The target is the flagellin biosynthesis protein FlgM from Escherichia coli.

Target sequence: MAYHSPDVTLHYPYLRRMSWAQITAAAEDAEIHHDYARALILWQHAYHAATLTLNKNLAVAKIDFCIKL

Starting nanobody, numbered sequentially along the chain: QVQLVESGGGLVQAGGSLRLSCAASGFTSNFIVAYWYRQAPGKEREWVAAILTLIPIPRYADSVKGRFTISRDNAKNTVYLQMNSLKPEDTAVYYCNVRAKINPDNTPRYWGQGTQVTVSA

All structures and outcomes here come from computed predictions, and no affinity has been measured.

The first mutant changes isoleucine 32 to leucine in CDR1 and isoleucine 55 to methionine in CDR2. Ile32 rests on the target's Ala37, while Ile55 lies against its His48 and hydrogen-bonds through the backbone to its Gln44. The mutant is less likely to bind, by the model, so the starting design remains the baseline. No reliable binding arrangement emerges, which leaves no contacts to explain the loss.

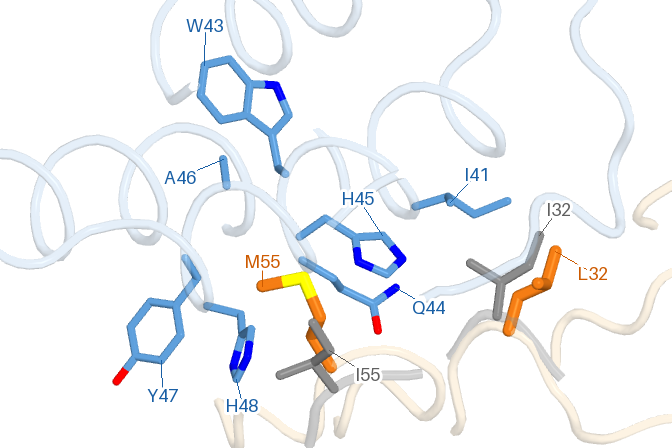
Isoleucine 55 to methionine and isoleucine 32 to leucine, overlaid on the earlier pose near target Ile41, Gln44 and His48, with old side chains gray, new ones orange and target residues blue. The close-ups each come from a single predicted structure, whose polar contacts are dashed; the text follows the consensus of the predictions, so the two can differ.

Next come valine 33 to tyrosine, alanine 50 to serine, threonine 53 to tyrosine and arginine 59 to asparagine. Val33, Ala50 and Arg59 all touch the target's Ile67, Arg59 also forms a salt bridge with its Asp64, and the Thr53 backbone bonds to its Gln44. The predicted loss is large, and the model cannot place the nanobody with confidence. Crowding around Ile67 and removal of the positive charge are both plausible causes.

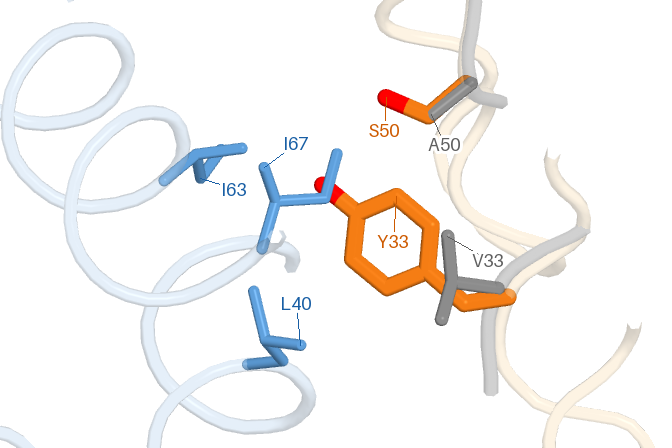
Valine 33 to tyrosine and alanine 50 to serine, overlaid on the earlier pose beside target Leu40, Ile63 and Ile67.

Another mutant combines phenylalanine 31 to proline, tyrosine 35 to tryptophan, isoleucine 57 to leucine and arginine 99 to leucine. Phe31 has no steady partner. Tyr35 packs against the target's Ile67 and bonds to its backbone, Ile57 meets target Gln44 and Tyr47, and Arg99, in CDR3, bonds to the backbone of target Leu69. The result is a predicted gain, and all four substitutions enter the baseline. In a shifted pose, Trp35 keeps the Ile67 contacts and reaches target Leu40, while Leu99 covers target Ala37 and Ile41. Leu57 makes only light contact, and Pro31 has no steady partner. Better burial of the hydrophobic helix surface probably helps, though no one substitution can be credited.

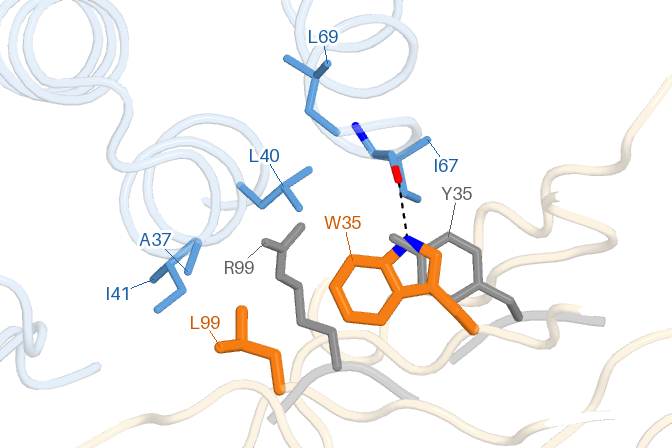
Arginine 99 to leucine and tyrosine 35 to tryptophan, with target Ala37, Leu40, Ile41, Ile67 and Leu69.

Arginine 59 to histidine and leucine 99 to valine alter the salt bridge to the target's Asp64 and the packing on its Ala37 and Ile41. By the model, this mutant is less likely to bind. The pose moves, His59 hydrogen-bonds to Asp64 and touches target Ile67, and Val99 only grazes its partners. Both replacements are shorter and histidine is mostly uncharged, so reach and charge may each matter.

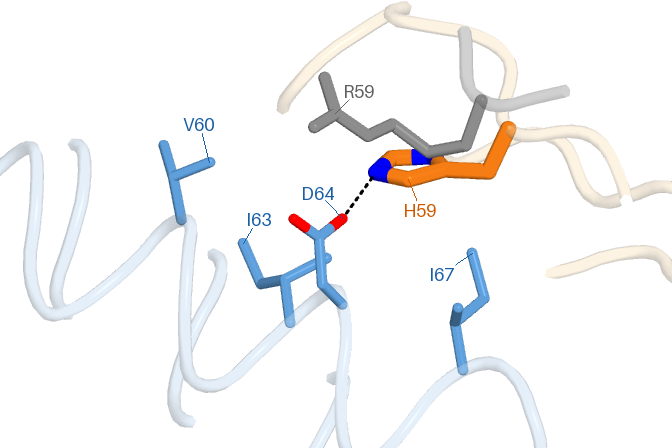
Arginine 59 to histidine near target Asp64 and Ile67.

Now take valine 33 to alanine, tryptophan 35 to tyrosine, threonine 53 to glycine and isoleucine 55 to valine. On the target, Val33 touches Leu40, Trp35 touches Leu40 and Ile67, Thr53 brushes Gln44, and Ile55 lies on Gln44 and Tyr47. A large predicted loss follows, with no dependable model of the complex. Every side chain shrinks, which may leave too little hydrophobic surface against the helices.

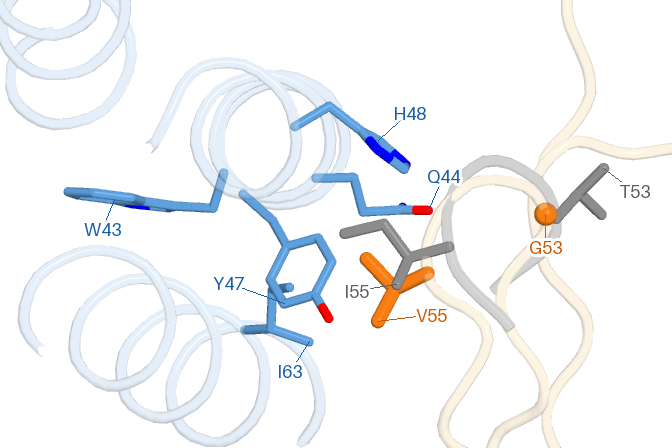
Isoleucine 55 to valine and threonine 53 to glycine near target Gln44, Tyr47 and His48.

Valine 33 to tyrosine returns, paired with arginine 109 to glycine in CDR3. Val33 sits against the target's Leu40, and Arg109 just reaches its Leu69. The mutant is far less likely to bind, by the model, and its placement is uncertain. Both mutants carrying Tyr33 fare badly, suggesting too little room for a ring, although neither tests it alone.

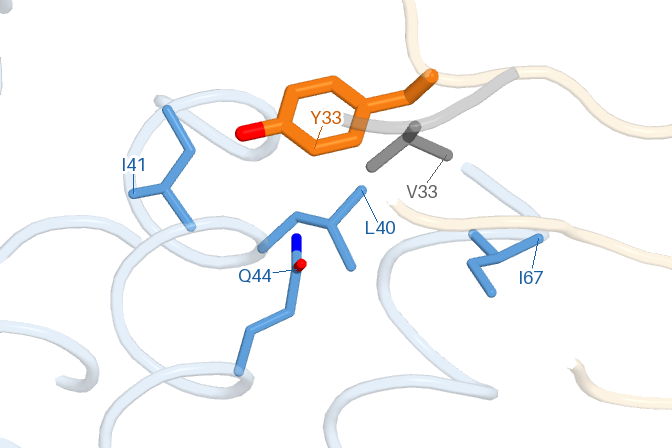
Valine 33 to tyrosine among target Leu40, Ile41, Gln44 and Ile67.

Threonine 53 to glycine is then made by itself, at a position that only brushes the target's Gln44. It brings a predicted gain and joins the baseline. Gly53 still makes little contact, but the pose adjusts so that the binder's Ile32 backbone bonds to Gln44 and its Leu57 packs on target Tyr47. Glycine may let CDR2 settle more comfortably against the helix. The earlier loss with Gly53 therefore probably came from the accompanying substitutions.

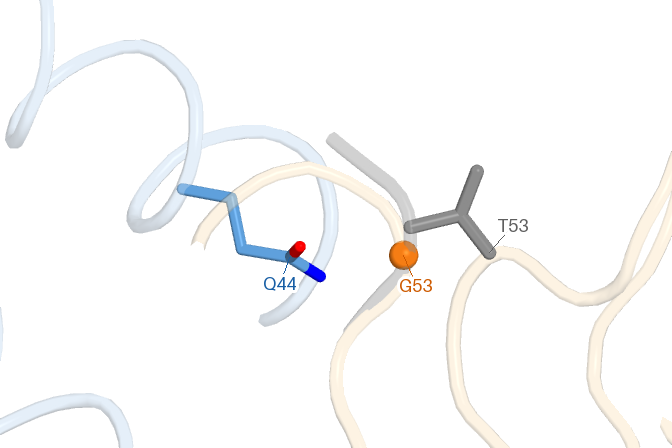
Threonine 53 to glycine beside target Gln44.

The next mutant has leucine 52 to phenylalanine and arginine 59 to asparagine. Leu52 lies against the target's Gln44 and Ile63, and Arg59 pairs with its Asp64. The model makes binding much less likely and finds no convincing pose. A rigid ring may fit poorly at 52, and neutral asparagine cannot keep the salt bridge.

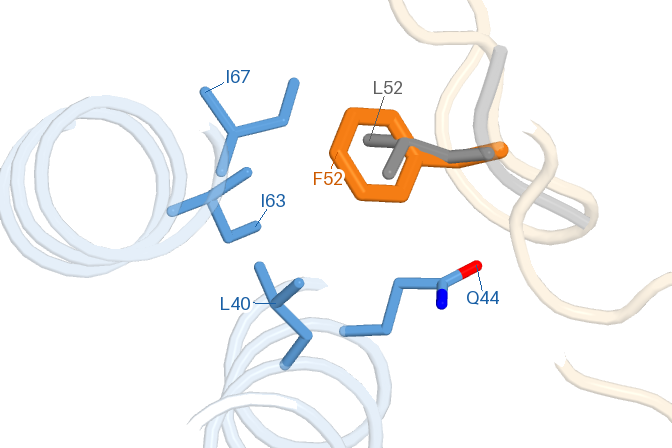
Leucine 52 to phenylalanine among target Leu40, Gln44, Ile63 and Ile67.

Isoleucine 32 to tyrosine comes with three CDR3 substitutions: alanine 100 to leucine, asparagine 106 to serine and proline 108 to glycine. Ile32 contacts the target's Ile41 and Gln44, Asn106 grazes its Asp7 and Thr9, and Ala100 and Pro108 have no steady partners. This mutant is more likely to bind, by the model, and becomes the baseline. Tyr32 keeps the old contacts and adds a hydrogen bond to Asp7, which in the shifted pose also forms a salt bridge with the binder's Lys101. Ser106 and Gly108 lightly touch the target's N-terminal segment, while Leu100 has no steady contact. A better hold on that segment is a plausible explanation for the group's gain.

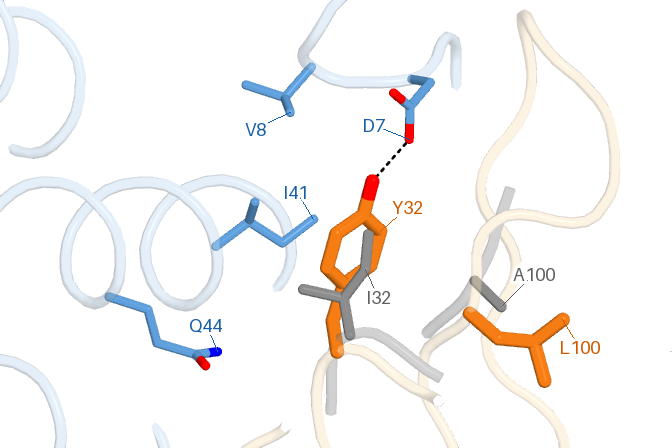
Isoleucine 32 to tyrosine and alanine 100 to leucine, with target Asp7, Val8, Ile41 and Gln44.

Serine 106 to threonine adds a methyl group where the binder skims the target's His4, Ser5 and Asp7. The prediction is essentially unchanged, and the baseline keeps serine. Thr106 packs on His4, but this small contact seems to add little.

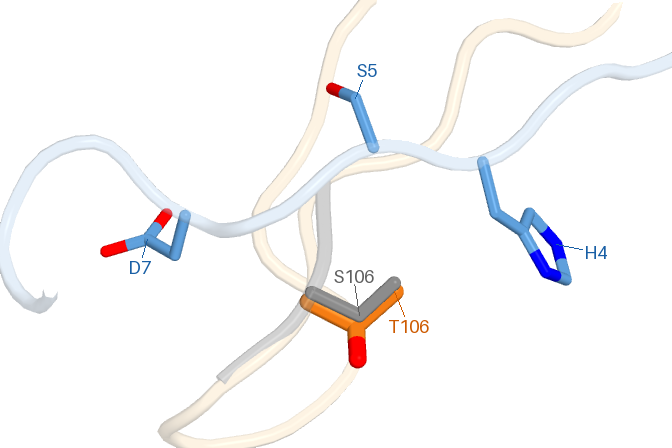
Serine 106 to threonine beside target His4, Ser5 and Asp7.

Leucine 52 to tryptophan and leucine 99 to proline replace residues that pack, respectively, on the target's Gln44 and Ile63 and on its Tyr3, Ala37 and Ile41. The outcome is a large predicted loss, without a trustworthy pose. Tryptophan may crowd the helices, while proline has less reach than leucine and could distort the base of CDR3.

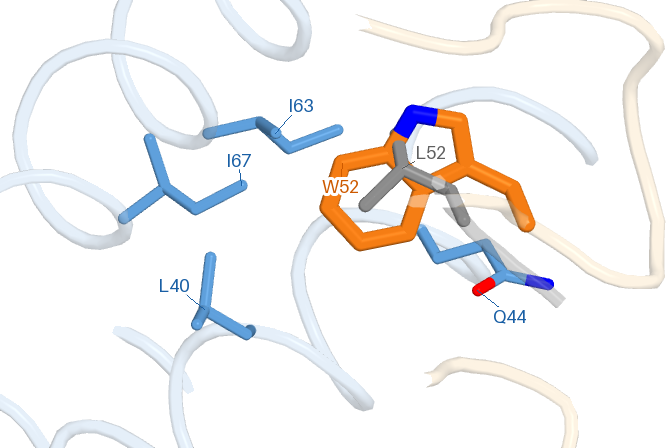
Leucine 52 to tryptophan among target Leu40, Gln44, Ile63 and Ile67.

Consider tryptophan 35 to leucine, leucine 52 to threonine, leucine 57 to valine and isoleucine 102 to glutamine. On the target, Trp35 contacts Leu40 and Ile67, Leu52 contacts Gln44 and Ile63, Leu57 meets Tyr47, and Ile102 meets His4. Binding becomes far less likely, by the model. Leu35 loses Leu40 and the hydrogen bond to the Ile67 backbone, Thr52 loses Ile63, and the binder's Leu54 no longer bonds to target His48. Val57 keeps Tyr47 and Gln102 hydrogen-bonds to His4, but this apparently cannot make up for thinner packing at the center.

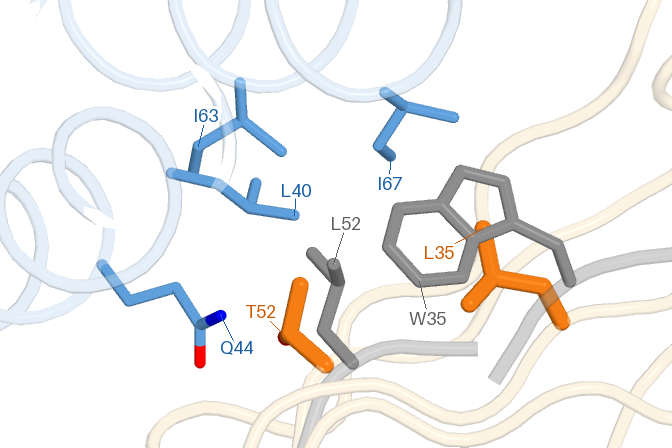
Leucine 52 to threonine and tryptophan 35 to leucine, with target Leu40, Gln44, Ile63 and Ile67.

The following mutant carries tyrosine 32 to phenylalanine, glycine 53 to aspartate, leucine 54 to lysine and arginine 59 to lysine. Tyr32 bonds to the target's Asp7, the Gly53 backbone bonds to its Gln44, Leu54 lies along its Gln44, His45 and His48, and Arg59 contacts its Asp64 and Ile67. The model predicts a large loss. The pose shifts, and Asp7 loses both the tyrosine hydroxyl and the binder's Lys101. Asp53 only grazes Gln44, Lys54 keeps its backbone bonds but leaves His45, and Lys59 keeps the salt bridge but leaves Ile67. Several weakened contacts may add up here.

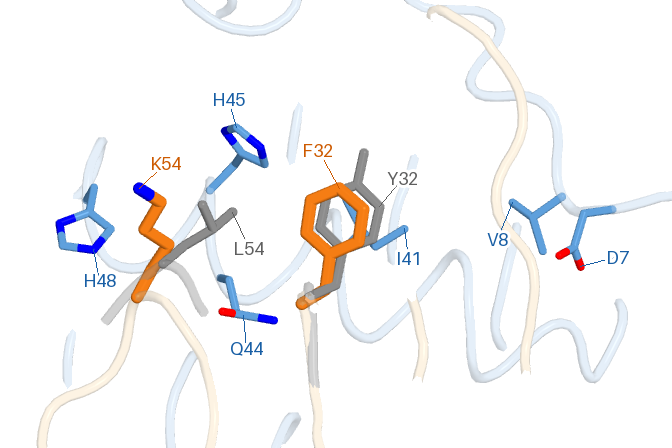
Leucine 54 to lysine and tyrosine 32 to phenylalanine, with target Asp7, Ile41, Gln44, His45 and His48.

Leucine 52 to methionine and proline 58 to threonine both fall in CDR2, where Leu52 packs on the target's Gln44 and Ile63 and Pro58 has no steady contact. The pair gives a predicted gain and is carried into the baseline. Met52 adds target Ile67, on which the binder's Trp35 and Ala50 no longer pack, and Leu57 moves from target Tyr47 to Val60 and Ile63. Flexible, unbranched methionine may fill this space better than rings or a short side chain do. Thr58 makes no steady contact but could help by changing the backbone.

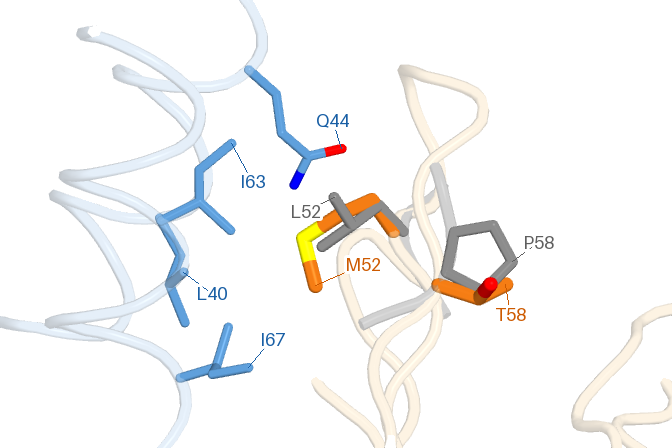
Leucine 52 to methionine and proline 58 to threonine, with target Leu40, Gln44, Ile63 and Ile67.

Tyrosine 110 to arginine replaces a CDR3 ring that rests on the target's Met1. The mutant is about as likely to bind, by the model, so tyrosine stays. Arg110 bonds to the backbone of target Tyr3, while the salt bridge from the binder's Lys101 to Asp7 disappears. These changes may roughly cancel.

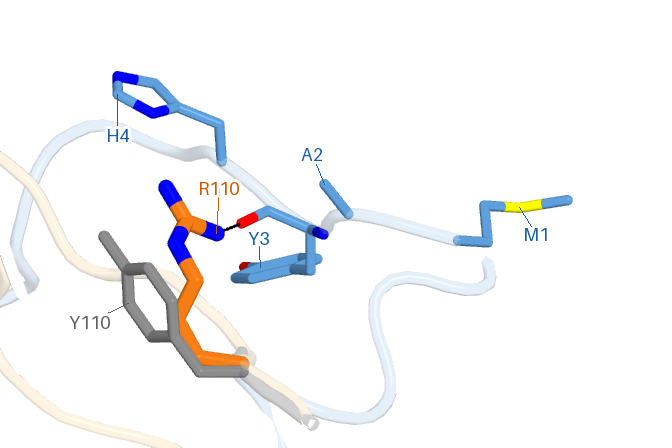
Tyrosine 110 to arginine beside target Met1, Ala2, Tyr3 and His4.

Tyrosine 32 to isoleucine is paired with isoleucine 55 to valine. Tyr32 contacts the target's Asp7, Ile41 and Gln44, and Ile55 packs on its Gln44, Tyr47 and His48. This is a predicted loss. Val55 retains those partners, but Ile32 cannot bond to Asp7, and the binder's Lys101 and Leu99 let go of Asp7 and target Tyr3, respectively. As with Phe32, the missing hydroxyl may loosen the N-terminal segment, though valine's smaller size could contribute.

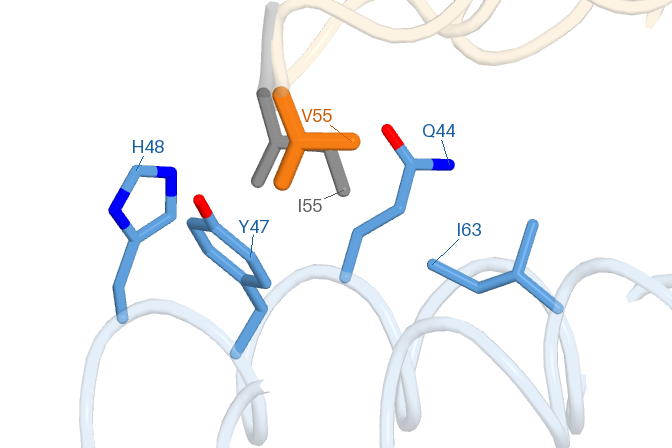
Isoleucine 55 to valine near target Gln44, Tyr47, His48 and Ile63.

Isoleucine 55 to tyrosine and leucine 57 to lysine change the residues covering the target's Gln44, Tyr47 and His48 and its Val60 and Ile63. By the model, the mutant is much less likely to bind. Tyr55 lies on Tyr47 and Val60, Lys57 finds no steady partner, and the shifted binder loses the bonds from Tyr32 to target Asp7 and from Gly53 to Gln44. Extra bulk and a charge facing a hydrophobic patch probably push CDR2 out of position.

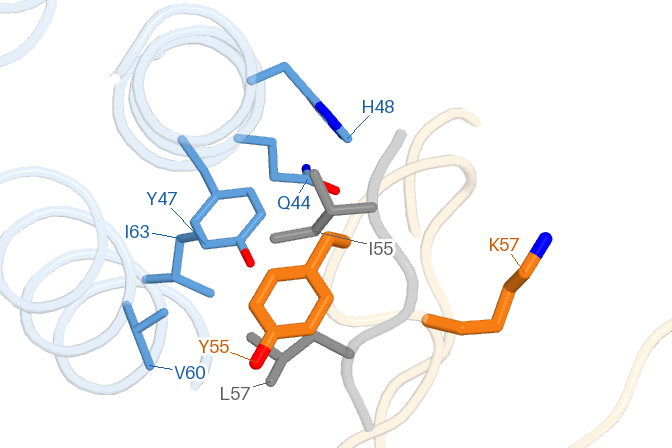
Isoleucine 55 to tyrosine and leucine 57 to lysine, with target Gln44, Tyr47, His48, Val60 and Ile63.

The best design is the baseline that gained Met52 and Thr58, which also carries Pro31, Tyr32, Trp35, Gly53, Leu57, Leu99, Leu100, Ser106 and Gly108. Its interface is modelled with confidence, and it is predicted to be far more likely to bind than the starting nanobody.

Final sequence: QVQLVESGGGLVQAGGSLRLSCAASGFTSNPYVAWWYRQAPGKEREWVAAIMGLIPLTRYADSVKGRFTISRDNAKNTVYLQMNSLKPEDTAVYYCNVLLKINPDSTGRYWGQGTQVTVSA

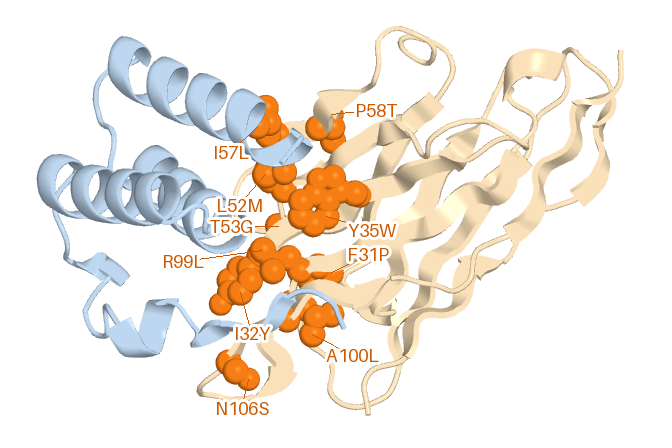
The whole final complex, with the target pale blue, the binder pale orange and side chains that differ from the start as orange spheres.

The predictions favor well-fitted hydrophobic side chains over the target's helices. The binder's Val33 and Trp35 cover Leu40, Leu99 covers Ala37 and Ile41, Met52 reaches Ile63 and Ile67, Ile55 lies on Tyr47 and His48, and Leu57 meets Val60 and Ile63. Glycine is favored at 53, where the CDR2 backbone bonds to target Gln44.

Around this core, the predictions favor Arg59 opposite the target's Asp64, and Tyr32 with Lys101 opposite its Asp7. Binder residues 105, 107 and 109 pair backbone to backbone with target Asp7, Ser5 and Tyr3, while positions 106 and 110 tolerate the alternatives tried. The changes to avoid, all seen only in combinations, are rings at 33, 52 or 55, smaller side chains at 35, 52 or 99, lysine at 57, and loss of the charge at 59 or the hydroxyl at 32.